User: What is the target? Its sequence is MAKKGKSHAAEYDFTLDQGSDYRFQLEIYNSDDTPKDITKNTYVCKIRRDAEDEEVLTEAVATIISNNIVEFHFRDEDTGNIDTDGLNYQELTEATYDILQITPDGEVTRLVNGFCSVSPGISYH
The starting nanobody is QVQLQESGGGLVQAGGSLRLSCAASGNRSVRFPMGWYRQAPGKEREFVAAIRGDGNTDYADSVKGRFTISRDNAKNTVYLQMNSLKPEDTAVYYCASGNRQYWGQGTQVTVSS

Computed backbone of the complex, before any changes:
Amino acid sequence: MAKKGKSHAAEYDFTLDQGSDYRFQLEIYNSDDTPKDITKNTYVCKIRRDAEDEEVLTEAVATIISNNIVEFHFRDEDTGNIDTDGLNYQELTEATYDILQITPDGEVTRLVNGFCSVSPGISYH
Amino acid sequence: QVQLQESGGGLVQAGGSLRLSCAASGNRSVRFPMGWYRQAPGKEREFVAAIRGDGNTDYADSVKGRFTISRDNAKNTVYLQMNSLKPEDTAVYYCASGNRQYWGQGTQVTVSS
Repeated sequence: MAKKGKSHAAEYDFTLDQGSDYRFQLEIYNSDDTPKDITKNTYVCKIRRDAEDEEVLTEAVATIISNNIVEFHFRDEDTGNIDTDGLNYQELTEATYDILQITPDGEVTRLVNGFCSVSPGISYH
Repeated sequence: QVQLQESGGGLVQAGGSLRLSCAASGNRSVRFPMGWYRQAPGKEREFVAAIRGDGNTDYADSVKGRFTISRDNAKNTVYLQMNSLKPEDTAVYYCASGNRQYWGQGTQVTVSS
């Protein structure tokens, strides 16, 4: 189960410049403010047009860079492939995403949700 | 929910120094990069400095070499050391975490010539 019955994910919004790399980091702590050992967890960060859409627009590469820090990297080739043509650009301006934590025993927790705005580029991959 | 409280603002002569503090309460288990923004009257809020979990920092060009951002993780507090202050640094300074809906109430910095 998730560790505490009902919980709310943290909210964080960001912008991707199409065709560029984007990285951000999360630090994970226990409730007593000590760093939490996350080294055996898996992290997933996917962007969709909206929360009910099963189509994934793109996905970050998650890398655990220390005992309590995970970095999410949207690679330039992946951001370049996002479809932002014409009329669809406005529909992607506030795409949605979340970050899931998956423990070795398979427990899934949503840590973060929010909006991702995609700024279009002139070059595609 | 995370609440942010700025302090350390005030009136200072040009060339002087101030140190701003931003205490985050609510002790959230997921922490985002934190930073400082500022807003002068009639102007848009602008980026000043940010610090990430890995210790990397970023600064607006207008403050590089004069301002230093740092943090104390045990206190969940971020600091902005402002040196060589100029009248154009006059603004309300806001602390923000990665949540666009949560800003502190701001602290006024006034630099007199």

Model: It is a BppU N-terminal domain-containing protein from Veillonella, possibly just one domain of it. Nothing here has been assayed: structures and binding effects are all model predictions.

User: Where is the site?

Model: It spans the target's H8 to D13 loop, strand residues Q25 to Y29, and D33, I69, L111 and V112. The nanobody meets it mainly through CDR1, with help from CDR2 and framework residue R71. Numbering is sequential along each chain, not an antibody scheme.

User: The starting design is the current lead. What does F32->L in CDR1 do?

Model: Predicted binding is much weaker. The binder's F32 rests against the target's A10, Y12, L26 and V112, whereas the leucine candidate cannot be placed reliably. In this design, the smaller side chain may cover that hydrophobic patch too poorly.

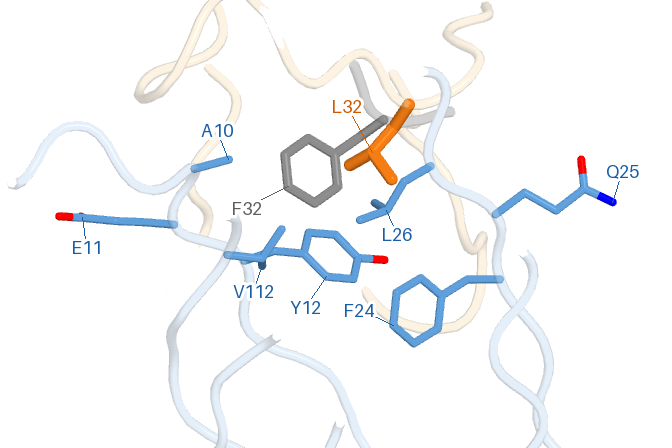
F32->L near target A10, Y12, L26 and V112, with the old side chain gray, the new one orange and target residues blue. These views use one predicted model apiece and draw its polar contacts as dashes; some don't hold up in repeat predictions, and the text doesn't count them.

User: And R31->L, next door?

Model: It is expected to hurt badly. R31 makes a backbone hydrogen bond with target E27, lies against target Y29 and forms a salt bridge with target D33. Leucine cannot supply that charge, and no dependable pose emerges.

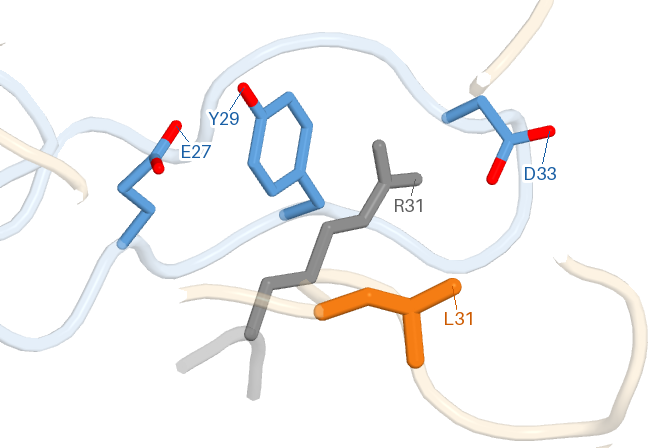
R31->L laid onto the earlier pose, with target E27, Y29 and D33.

User: How about V30->M, also in CDR1?

Model: Predicted binding falls sharply. V30 nestles among the target's L26, I28 and L111; with methionine, the pose is uncertain. Both are hydrophobic, so the longer, unbranched shape is the likely problem.

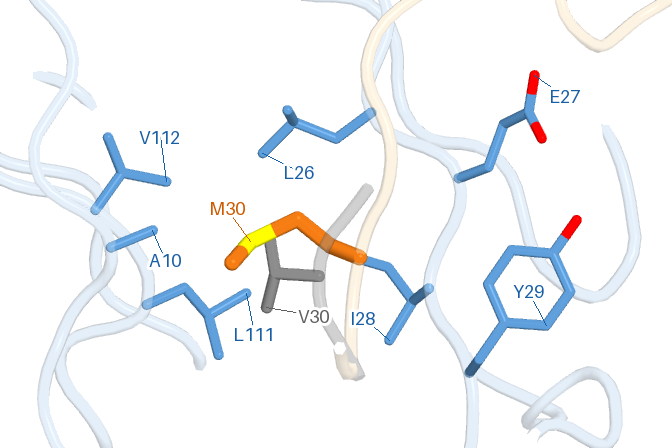
V30->M near target L26, I28 and L111.

User: What about F32->K?

Model: Expect much weaker binding. Lysine brings a charge where the ring met target A10, Y12, L26 and V112. Shielding it from water would probably be costly, and the model finds no convincing placement.

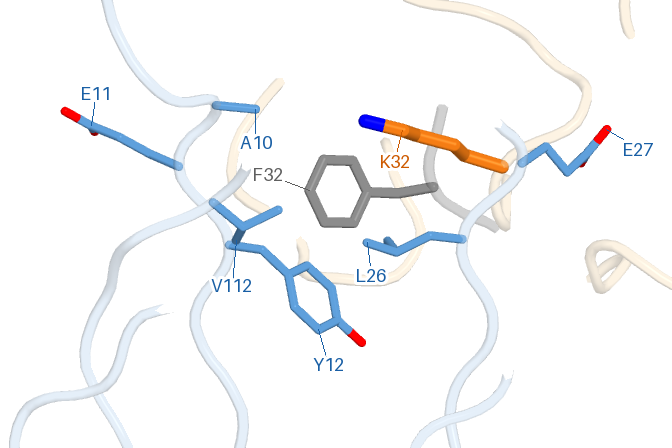
F32->K laid onto the earlier pose, near target A10, Y12, L26 and V112.

User: What happens with G53->I in CDR2?

Model: The mutation is expected to hurt greatly. G53 only brushes target Q25, E27 and I69. Isoleucine may crowd that approach or strain the loop, though the candidate's pose is too doubtful to tell.

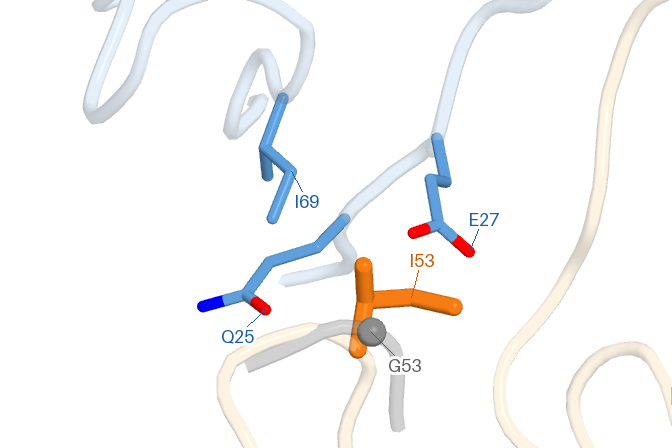
G53->I near target Q25, E27 and I69.

User: And N99->A in CDR3?

Model: Predicted binding is about the same. N99 grazes target Y12, while A99 hydrogen-bonds to it through the backbone. The asparagine side chain seems dispensable here, but the mutation is not carried forward.

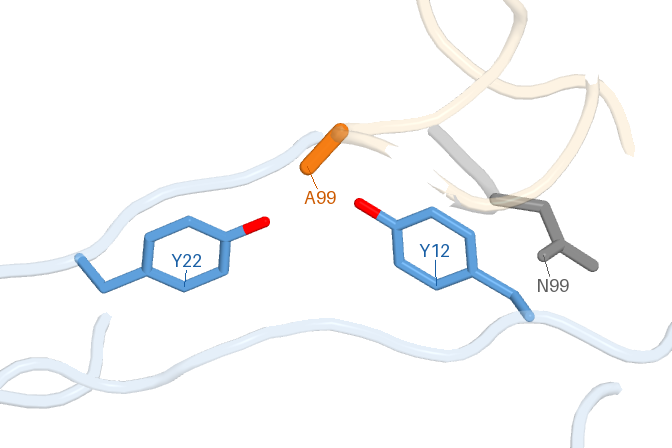
N99->A near target Y12 and Y22, with the old binder laid onto the new pose.

User: What does D54->R in CDR2 do?

Model: It makes predicted binding far weaker. D54 sits against target Q25, hydrogen-bonding through both backbone and side chain. Arginine is longer, oppositely charged and a donor rather than an acceptor, which may explain why no reliable pose appears.

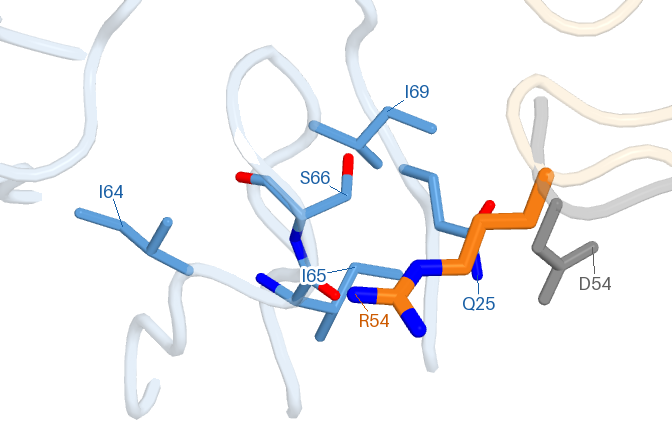
D54->R laid onto the earlier pose, near target Q25 and I69.

User: How does F32->Y fare?

Model: It is expected to hurt a great deal, leaving the pose unresolved. The ring survives, but its added hydroxyl may be too bulky or polar for the patch around target A10, Y12, L26 and V112.

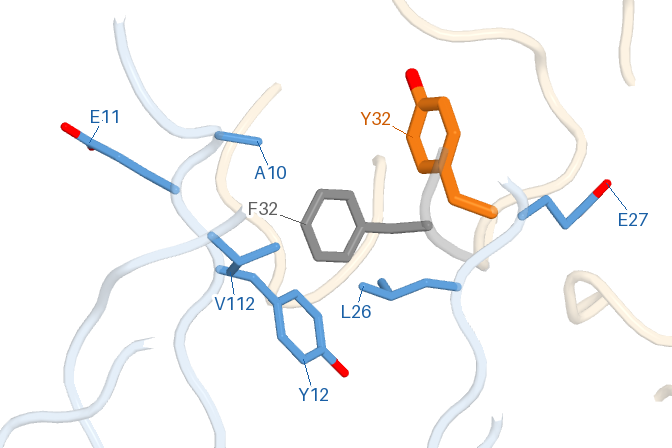
F32->Y laid onto the earlier pose, near target A10, Y12, L26 and V112.

User: And R28->W in CDR1?

Model: Predicted binding is far weaker. R28 only skims target H8 and Y29, yet the tryptophan candidate has no trustworthy pose. Such light contacts do not explain the loss.

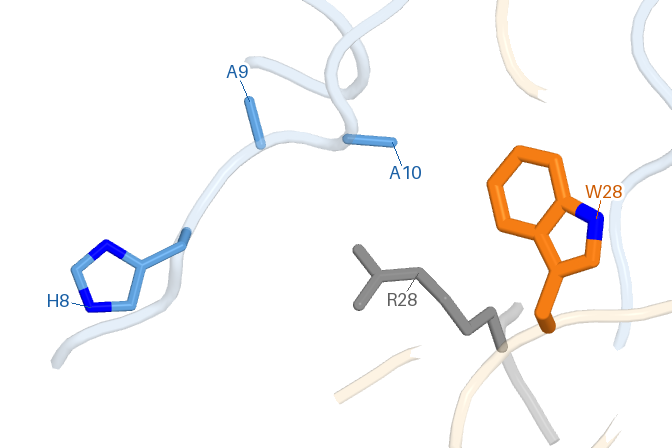
R28->W laid onto the earlier pose, near target H8, A9 and A10.

User: What about R31->H?

Model: A large drop in binding is predicted, with no settled placement. Histidine is shorter than arginine and mostly neutral, so it probably cannot sustain the salt bridge to target D33.

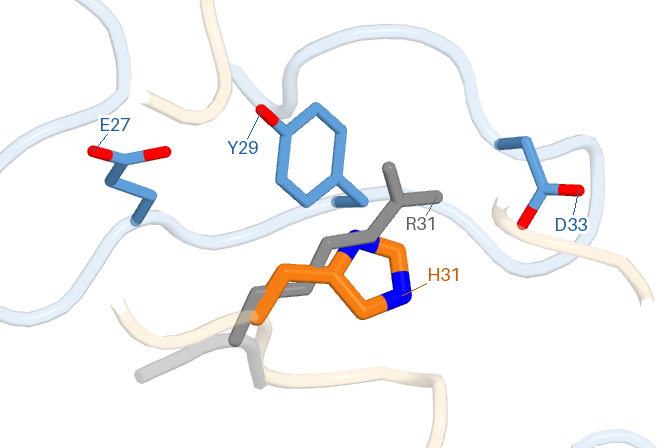
R31->H near target E27, Y29 and D33.

User: And S29->F in CDR1?

Model: This is expected to hurt severely. S29 pairs backbone to backbone with target Y29, and with phenylalanine the pose is doubtful. That bond needs no particular side chain, but a bulky ring could keep the chains apart.

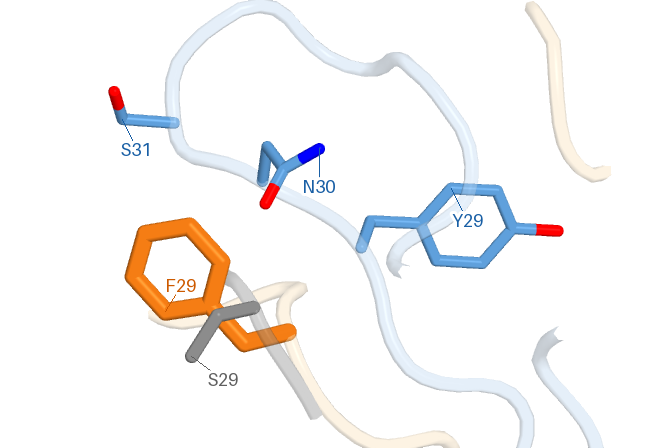
S29->F near target Y29, N30 and S31.

User: What does G98->E in CDR3 do?

Model: Predicted binding is much stronger, and this candidate becomes the current lead. G98 grazes target Y12 and D13, and E98 still only grazes Y12. The gains lie elsewhere: the binder's N73 now touches and hydrogen-bonds to target Y29, and its N99 bonds to the backbone of target D13. The effect looks indirect, perhaps because replacing a flexible glycine steadies CDR3.

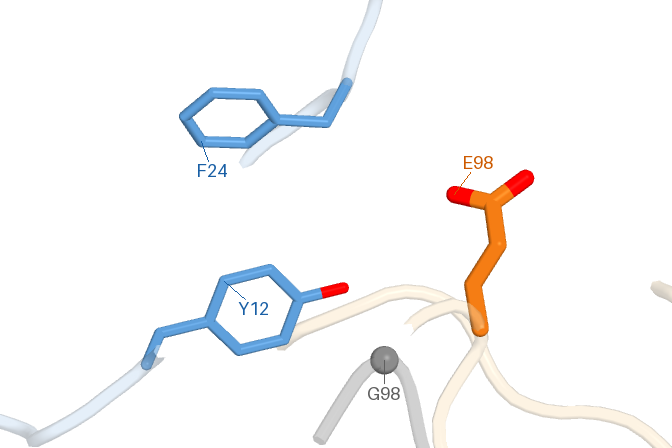
G98->E near target Y12 and F24, with the old binder laid onto the new pose.

User: What does F32->L do with E98 in place?

Model: Now it is expected to help, and the current lead carries both mutations. L32 keeps target Y12 but gives up A10, L26 and V112. The binder's N27 and V30 take up contact with target A10, and V30's backbone hydrogen-bonds to target Y12. Meanwhile, the binder's D54 loses its side-chain bond to target Q25, and its N99 stops leaning on target Y12.

CDR1 apparently resettles around the smaller residue. The same mutation is predicted to hurt without E98, so its value depends on the background.

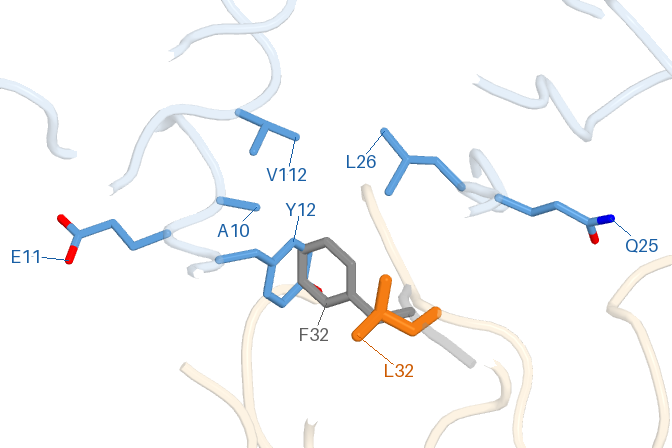
F32->L near target A10, Y12, L26 and V112.

User: How about Y102->G in CDR3?

Model: Predicted binding weakens greatly. In the current lead, Y102 lies against target Y12, while glycine makes no lasting contact. The binder's R71 also loses a hydrogen bond to target Y29, suggesting that the ring helps position the whole nanobody.

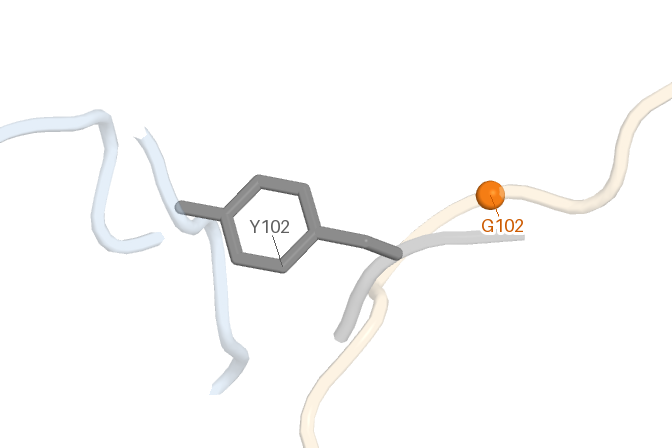
Y102->G with the old binder laid onto the new pose and no target residue close enough to draw.

User: And R31->S?

Model: It is expected to hurt heavily, and the pose becomes uncertain. Serine lacks both the charge to pair with target D33 and the length to lie along target Y29. Like leucine and histidine, it suggests that the backbone bond to target E27 is not enough.

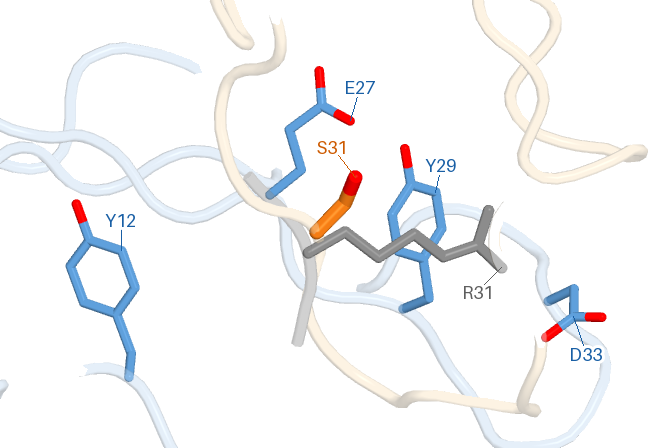
R31->S near target Y12, E27, Y29 and D33.

User: What about L32->Y?

Model: Binding is predicted to be much weaker. Tyrosine keeps leucine's contact with target Y12 and adds target L26, so the contacts do not explain the loss. It fares poorly in both backgrounds, perhaps because of its hydroxyl.

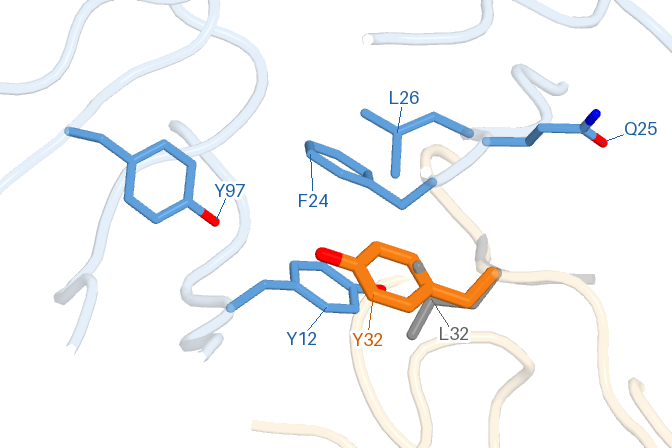
L32->Y near target Y12, Q25 and L26.

User: How does R28->S fare?

Model: Predicted binding is weaker. In the current lead, R28 forms a salt bridge with target D33, whereas serine holds no steady contact. The lost charge pairing is a plausible cause.

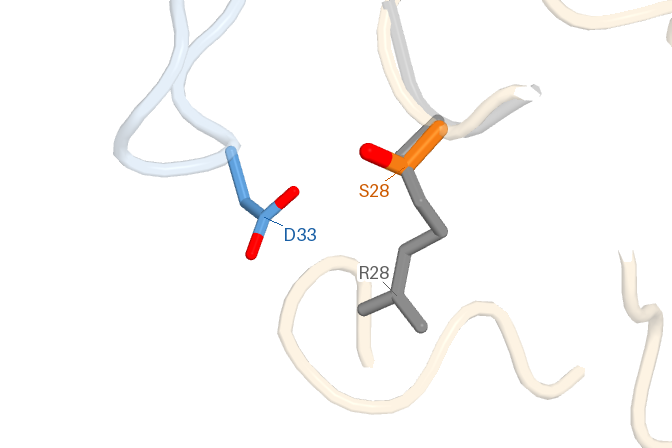
R28->S near target D33.

User: And E98->I?

Model: Predicted binding is essentially unchanged, so E98 stays. Glutamate, which by now just brushes target Q25, gives way to an isoleucine with no persistent contact, while the binder's V2 comes to rest against target Y12. The earlier gain therefore seems to owe more to replacing glycine than to adding charge.

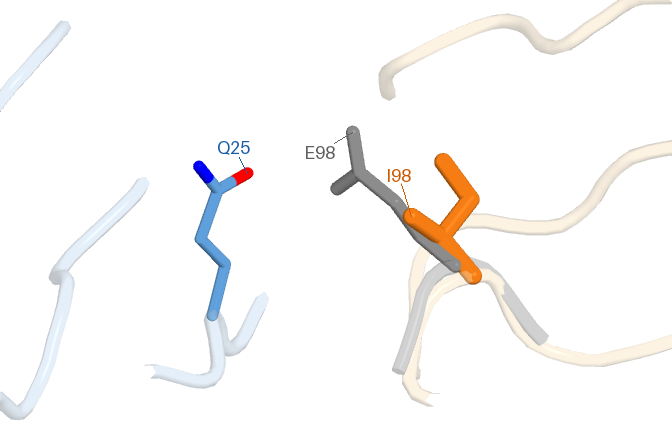
E98->I near target Q25.

User: Which design is best overall?

Model: The one carrying G98->E and F32->L. Its modelled interface is confident, and its predicted binding is much stronger than the starting design's. Its sequence is QVQLQESGGGLVQAGGSLRLSCAASGNRSVRLPMGWYRQAPGKEREFVAAIRGDGNTDYADSVKGRFTISRDNAKNTVYLQMNSLKPEDTAVYYCASENRQYWGQGTQVTVSS

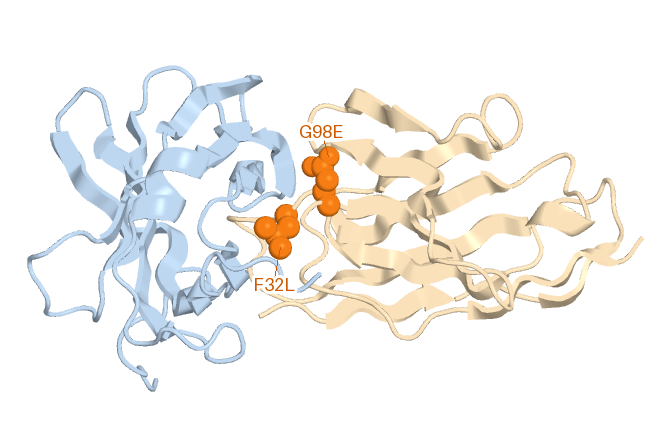
The final complex, with the target pale blue, the binder pale orange and the side chains at mutated binder positions 32 and 98 as orange spheres.

User: What does this target want from a binder?

Model: The predictions favor a CDR1 that pairs backbones with the target's strand, binder S29 to target Y29 and binder R31 to target E27. They favor arginines at binder positions 28 and 31 for target D33, and a compact valine at 30 against target A10, L26, I28 and L111. Binder position 32 prefers a nonpolar side chain beside target Y12: phenylalanine with G98, leucine with E98.

Around that core, the binder's Y102 offers target Y12 an aromatic partner, and its G53 bonds through the backbone to target E27. Framework R71 and N73 engage target E27 and Y29, though neither is tested by mutation. Binder position 98 does similarly with glutamate or isoleucine, and glutamate is favored over glycine.

On the binder, the predictions argue against bulk at 29 and 53, methionine at 30, lysine or tyrosine at 32, arginine at 54, and giving up R28, R31 or Y102.